The target is a CPBP family intramembrane metalloprotease from an unclassified Okeania, possibly just one domain of it.

Target sequence: MVLWSFLAMFFAPLIEEFFFRGVVLQKWVVKWGIKTGIIASSLFFALYHFRYDIIPLFISGLIYSILYFKNNNLISPIISHFFYNTLVAILNGIDFFLTPETERNTFMSVETYQNYIQSLLSQRIFLIAVSAPFVIYFIYKNFPKNHAIIPYYANSAKIHETS

Starting binder: MTEEERKELNREIRILLGVPPSDDPPTIDEVIDVIKSIDPSDIIIGVLLDLIADVLISGKLPPV

Modelled complex:
Amino acid sequence: MVLWSFLAMFFAPLIEEFFFRGVVLQKWVVKWGIKTGIIASSLFFALYHFRYDIIPLFISGLIYSILYFKNNNLISPIISHFFYNTLVAILNGIDFFLTPETERNTFMSVETYQNYIQSLLSQRIFLIAVSAPFVIYFIYKNFPKNHAIIPYYANSAKIHETS
Amino acid sequence: MTEEERKELNREIRILLGVPPSDDPPTIDEVIDVIKSIDPSDIIIGVLLDLIADVLISGKLPPV
Repeated sequence: MVLWSFLAMFFAPLIEEFFFRGVVLQKWVVKWGIKTGIIASSLFFALYHFRYDIIPLFISGLIYSILYFKNNNLISPIISHFFYNTLVAILNGIDFFLTPETERNTFMSVETYQNYIQSLLSQRIFLIAVSAPFVIYFIYKNFPKNHAIIPYYANSAKIHETS
Repeated sequence: MTEEERKELNREIRILLGVPPSDDPPTIDEVIDVIKSIDPSDIIIGVLLDLIADVLISGKLPPV
């Protein structure tokens, strides 16, 4: 595993969560309300990455914002983000070891190749159909209401209780 | 950076992390206490949902 992978696993989640949840989300929920702030900051998080796969990054932004509001701390989204990056690095490492050779390549007729591609599409559609309800349910069930206490203010109020 | 700016930064960081407010930097023990307060299922569910979203859109298909 290269040094850049370790830096990405550890420091990127820390920096990104402080910026996107600590600064952007915080300012935007105060300015525009909780729902708009979460959606807008999550979209900004996705667009900032300059990648065509905006939808998964947007969903990640929603998840990290929900964790921030649910736990009233930046530590929960930082940890979740860190473990996700680590899991992805591990899965990519496993994939690399499981596909080490060009000797797995076999001659395929046009018909066999078309059947293989079709099975990959069917597999992907099946995974989407099975998994999407869980993602939608979690986000719908746990999305903060507009009257929720903003974590920054909840934590600031604790000063007066413990002094 | 002035002394007052450093103290304010420490307070802001503590508030964001969910650590009790103070002029001092957060200690490792204080961060660990916050970690202990987090329901592990929230972290596990968050990681799984991230993975599901990534697989759905990134299209990590088996090698040909």

Every structure here is modeled, and every verdict on binding is a prediction drawn from the modeled interface, not a measurement.

We begin with L16->V in the binder's first helix, where leucine rests against the target's F18, G22 and L74. The swap is predicted to be harmless. Valine loses G22 but keeps the other partners and a backbone hydrogen bond to L74, which may be enough. We stay with the starting design.

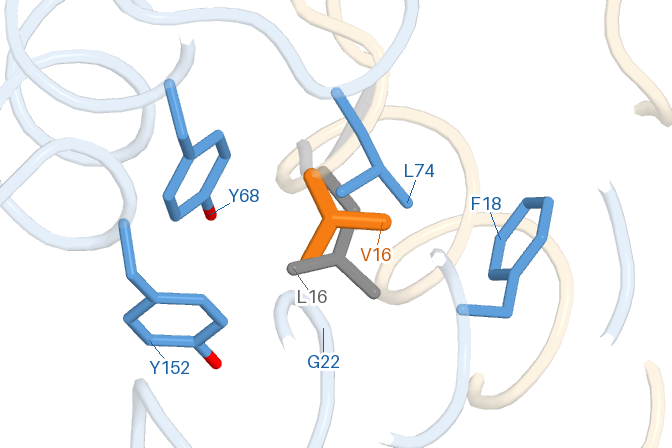
L16->V beside target F18, G22 and L74, with the old side chain gray, the new one orange and target residues blue. Only one of the repeated predictions is pictured each time, with dashes for its possible hydrogen bonds; the text counts only contacts that most of the models share.

P62->G changes the binder's tail, where proline has no steady target contact. This variant comes out ahead in the prediction and becomes the working design. Glycine only grazes the target, but its neighbors engage: binder L61 meets target V88 and hydrogen-bonds through its backbone to N92, while binder P63's backbone bonds to target R51. Removing the rigid ring probably lets the tail settle.

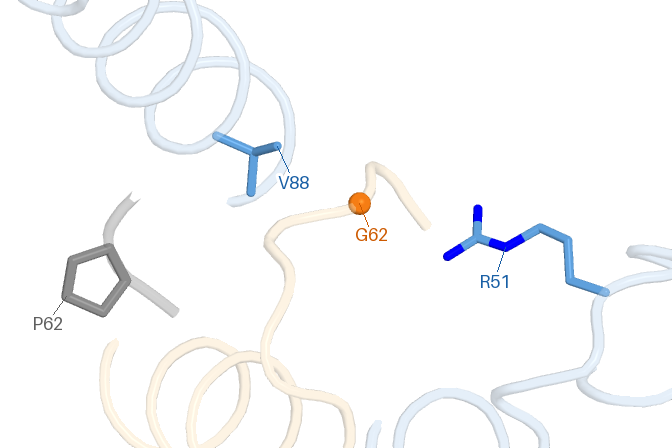
P62->G near target R51 and V88, with the old binder laid onto the new pose.

Now we combine L17->V, L51->M and G62->N. The first-helix leucine touches target F18 and I75, the third-helix leucine touches Y84, and the glycine skims the surface. The prediction is essentially level, so none is kept. Valine retains its partners, methionine adds target L87, and asparagine's backbone bonds to Y84. Lost tail contacts with target H81 and N85 may offset these gains.

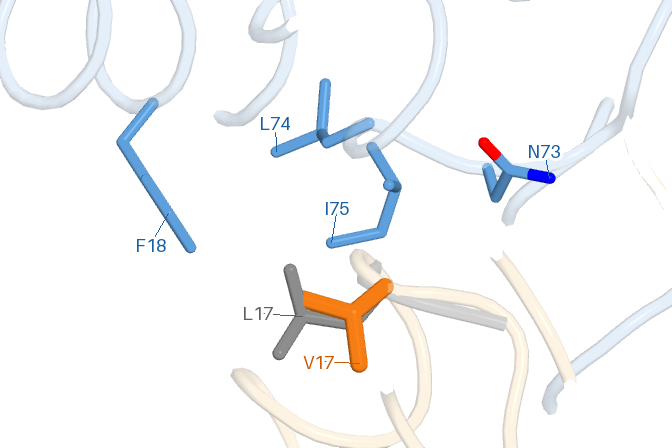
L17->V among target F18, L74 and I75.

Take I38->F, in the loop against target I75 and S76, together with V47->I and S58->Q in the third helix. The valine contacts target S80, F83 and Y84, and the serine's backbone bonds to R124. The set is predicted to be harmful and is dropped. Phenylalanine adds target N71 and glutamine adds D53, but isoleucine keeps only Y84, and binder D42 loses its hydrogen bond to N71. Extra bulk may unseat this stretch.

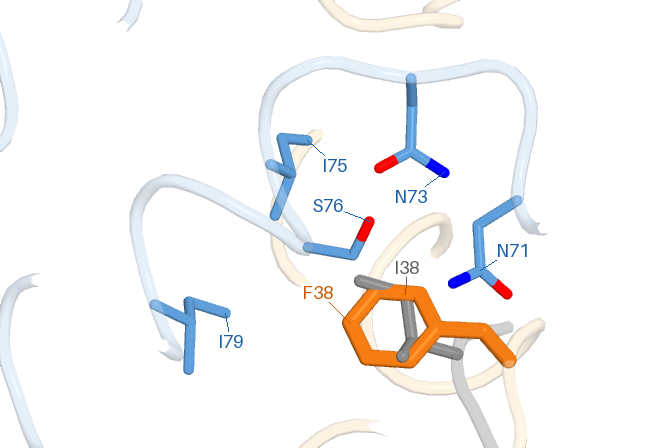
I38->F beside target N71, I75 and S76.

L16->V returns with I13->V and D39->F. Both first-helix residues lean on target F18, while the loop aspartate brushes N71. This variant falls behind in the prediction, and we discard it. Binder V13 still reaches F18, V16 does not, and F39 finds no steady partner. Since L16->V was tolerated earlier, the added swaps or their combination are the likelier cause.

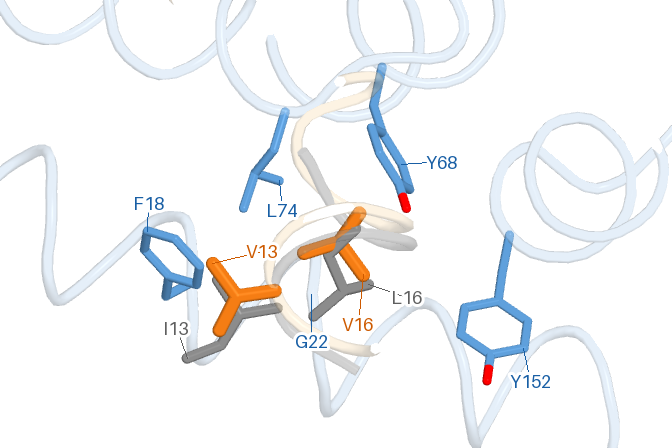
L16->V and I13->V near target F18, G22 and L74.

Next come V34->A, L51->I and L61->W. The second-helix valine sits against target N73 and I75, L51 against Y84, and L61 against V88, L91 and N92. Together they are predicted to be harmful, so the working design stands. Isoleucine gains target L87 and tryptophan lies closer against N92, but alanine scarcely reaches I75, and binder V47 loses Y84. The lost packing may outweigh the additions.

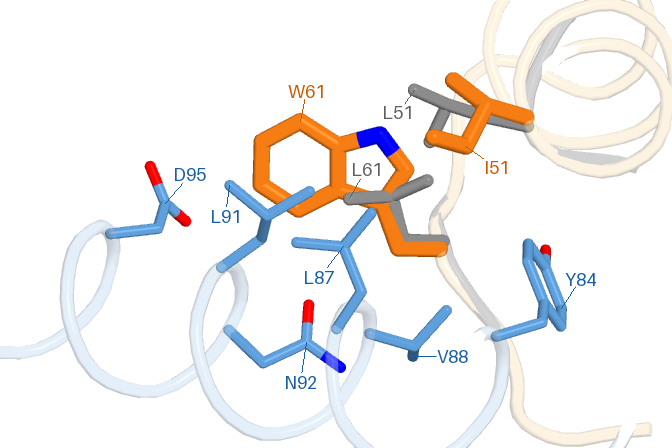
L61->W and L51->I near target Y84, L87, V88, L91 and N92.

D54->E and L56->F both lie in the third helix. The aspartate touches target P56 and hydrogen-bonds to Y84, close to the like charge of D53, and the leucine touches L127. The pair is predicted to be helpful, and we carry both forward. The longer glutamate forms a salt bridge with target R51, while phenylalanine spans L127 and S131. Better charge pairing or broader packing could explain the gain.

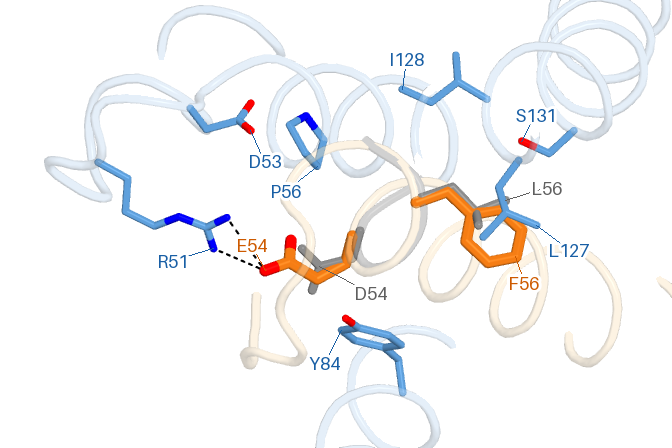
D54->E and L56->F with target R51, D53, Y84, L127 and S131.

Consider P21->F, I35->V and I38->Y. The loop proline touches target I159, the second-helix I35 touches I79, and I38 touches I75 and S76. This variant lands far behind in the prediction and is set aside. Those contacts survive, and tyrosine adds hydrogen bonds to target N73 and S76, though binder I43 loses S76. The contacts hardly explain so large a drop, but both variants with a ring at 38 have fared poorly.

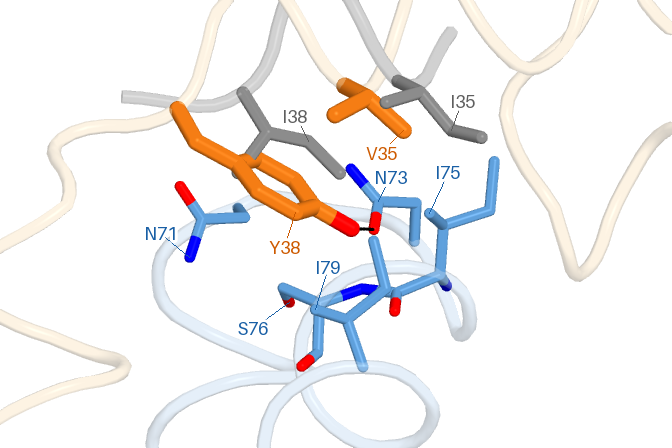
I38->Y and I35->V beside target N73, I75, S76 and I79.

D50->N removes a third-helix charge that hydrogen-bonds to target S60 and Y64 and lies against Y84. On its own it is predicted to be harmless, and it is not adopted here. Asparagine keeps the hydrogen bonds, suggesting that this site needs a polar partner but not a charge.

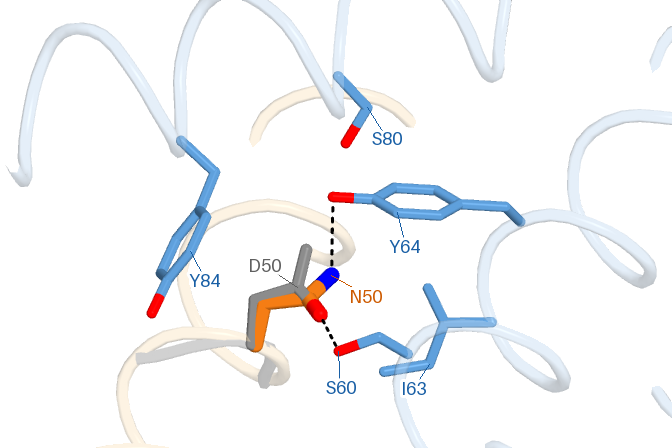
D50->N among target S60, Y64 and Y84.

Then we try I45->Q, F56->E and V64->I. The isoleucine meets target F138, the phenylalanine meets L127 and S131, and the terminal valine nestles among L57, Y64, H81 and Y84. The prediction barely moves, and neither does the working design. Glutamine keeps F138, glutamate keeps L127, and the new isoleucine adds target F45. The polar side chains may preserve some packing through their carbon stems.

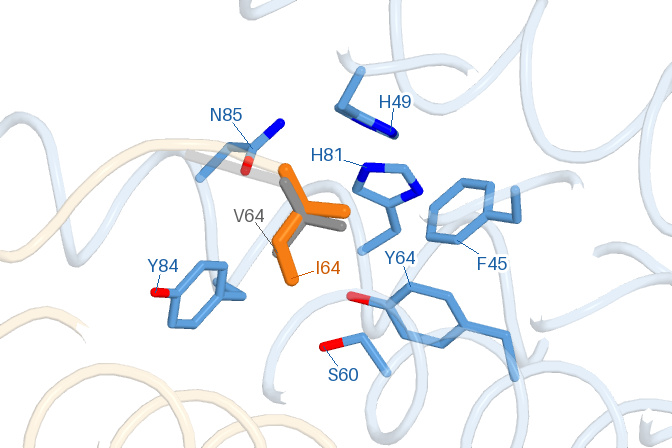
V64->I among target F45, Y64, H81 and Y84.

Back in the tail are K60->L and P63->S, where lysine grazes target R51 and proline rests on N85. The pair is predicted to be very harmful and is dropped. Leucine now meets target I128, serine brushes I117, and binder L61 loses V88 and L91. The tail appears to have left its seat, perhaps for want of the proline's stiffness, though either swap could be responsible.

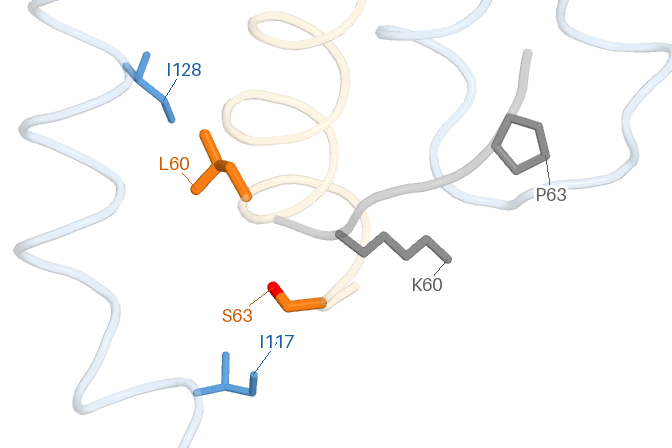
P63->S and K60->L near target I117 and I128, with the old binder laid onto the new pose.

D50->N reappears with P21->D and S58->G. The aspartate bonds to target S60 and Y64, the proline touches I159, and the serine touches D53. The variant comes out ahead in the prediction, and all three swaps enter the working design. Binder N50 and D21 keep those partners, while glycine's backbone bonds to target R124. Because D50->N alone changed little, the benefit probably involves the other swaps, possibly through freer backbone geometry at the helix end.

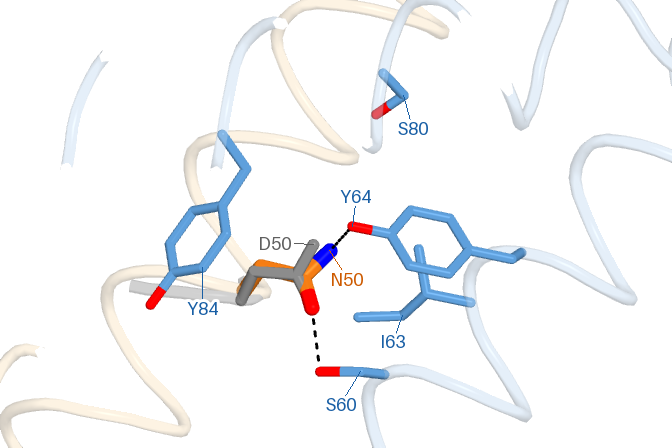
D50->N with target S60, Y64 and Y84.

Now take I13->Y, I15->V and E54->F. In the first helix, I13 touches target F18 and I15 touches Y152 and I159, while E54 pairs with R51 but still lies near D53. The set is predicted to be harmless and is not retained. Tyrosine keeps F18, valine loses I159, and phenylalanine lies against target P56, L57 and Y84. Nonpolar contact and relief from charge repulsion may make up for the salt bridge.

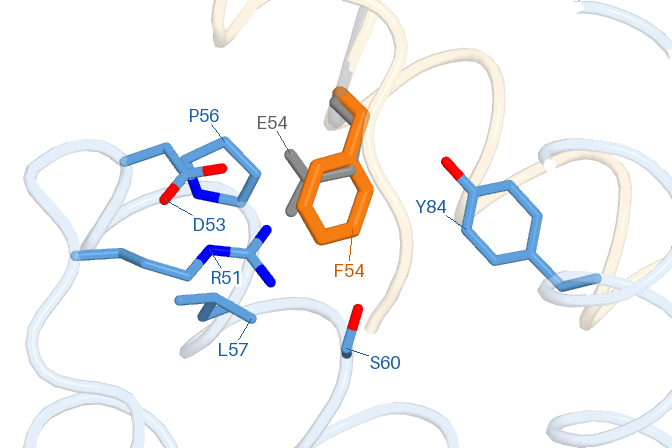
E54->F among target R51, D53, P56, L57 and Y84.

A53->K replaces a small third-helix residue facing target P56 and I59. It comes out behind in the prediction, so alanine stays. Lysine gains a hydrogen bond to target S60, but binder N50 loses packing there and E54 loses its bridge to R51. The long, charged side chain seems to disturb its neighbors.

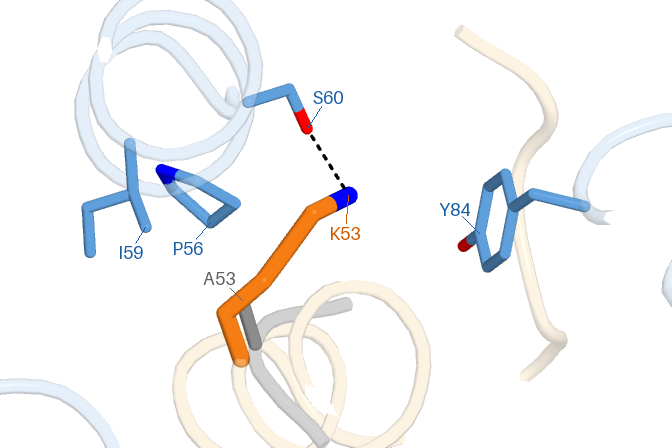
A53->K beside target P56, I59 and S60.

E12->P alters a first-helix glutamate that lies against target Y152 and hydrogen-bonds to it. This swap is predicted to be harmful, and we keep glutamate. Proline hardly reaches Y152, and binder L16 loses target F18. Both the missing hydrogen bond and proline's poor fit in a helix are plausible causes.

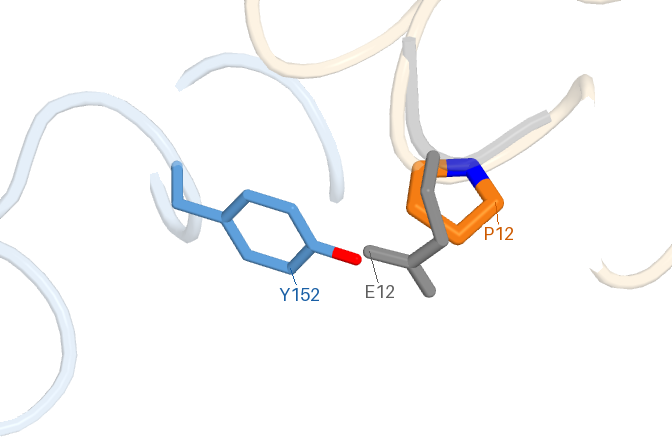
E12->P next to target Y152.

G18->A adds a methyl group to a binder loop that skims target N72, N73 and N155. The prediction is about the same, and the swap is left out. Alanine makes contact with N73, apparently fitting without adding much.

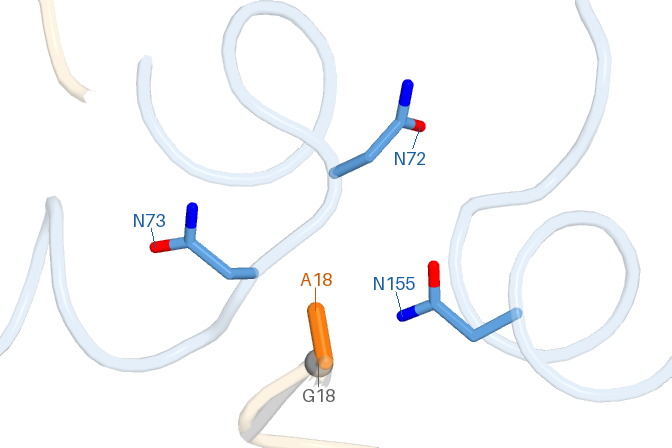
G18->A near target N72, N73 and N155.

The best design therefore carries P21->D, D50->N, D54->E, L56->F, S58->G and P62->G. It comes out far ahead of the start in the prediction, with a confidently modeled interface.

Final binder: MTEEERKELNREIRILLGVPDSDDPPTIDEVIDVIKSIDPSDIIIGVLLNLIAEVFIGGKLGPV

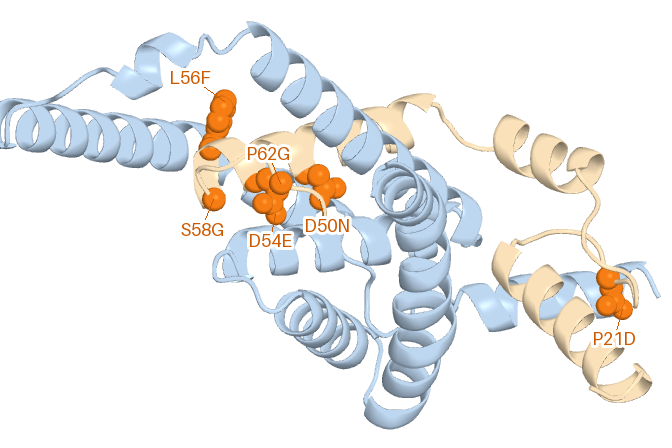
The final complex, with the target pale blue, the binder pale orange and side chains that differ from the start as orange spheres.

So what does this target want? The predictions favor a broad nonpolar face: binder 13, 16 and 17 around target F18, aliphatic residues at 34, 35 and 38 along I75 and I79, and I43 and V47 against S80 and F83. They favor hydrogen-bonding side chains at binder 12, for target Y152, and at 50, for S60 and Y64, with a small residue at 53. Binder E54 pairs with target R51 and F56 covers L127, though both positions accept other chemistry. Glycines at 58 and 62 suit a tail whose L61 rests on target V88 and L91 and whose V64 tucks against Y64, H81 and Y84.

The predictions argue against proline at 12 or 62 and lysine at 53. Less certainly, since these swaps came in groups, they discourage aromatic rings at 38, trimming V34, and replacing K60 and P63 together.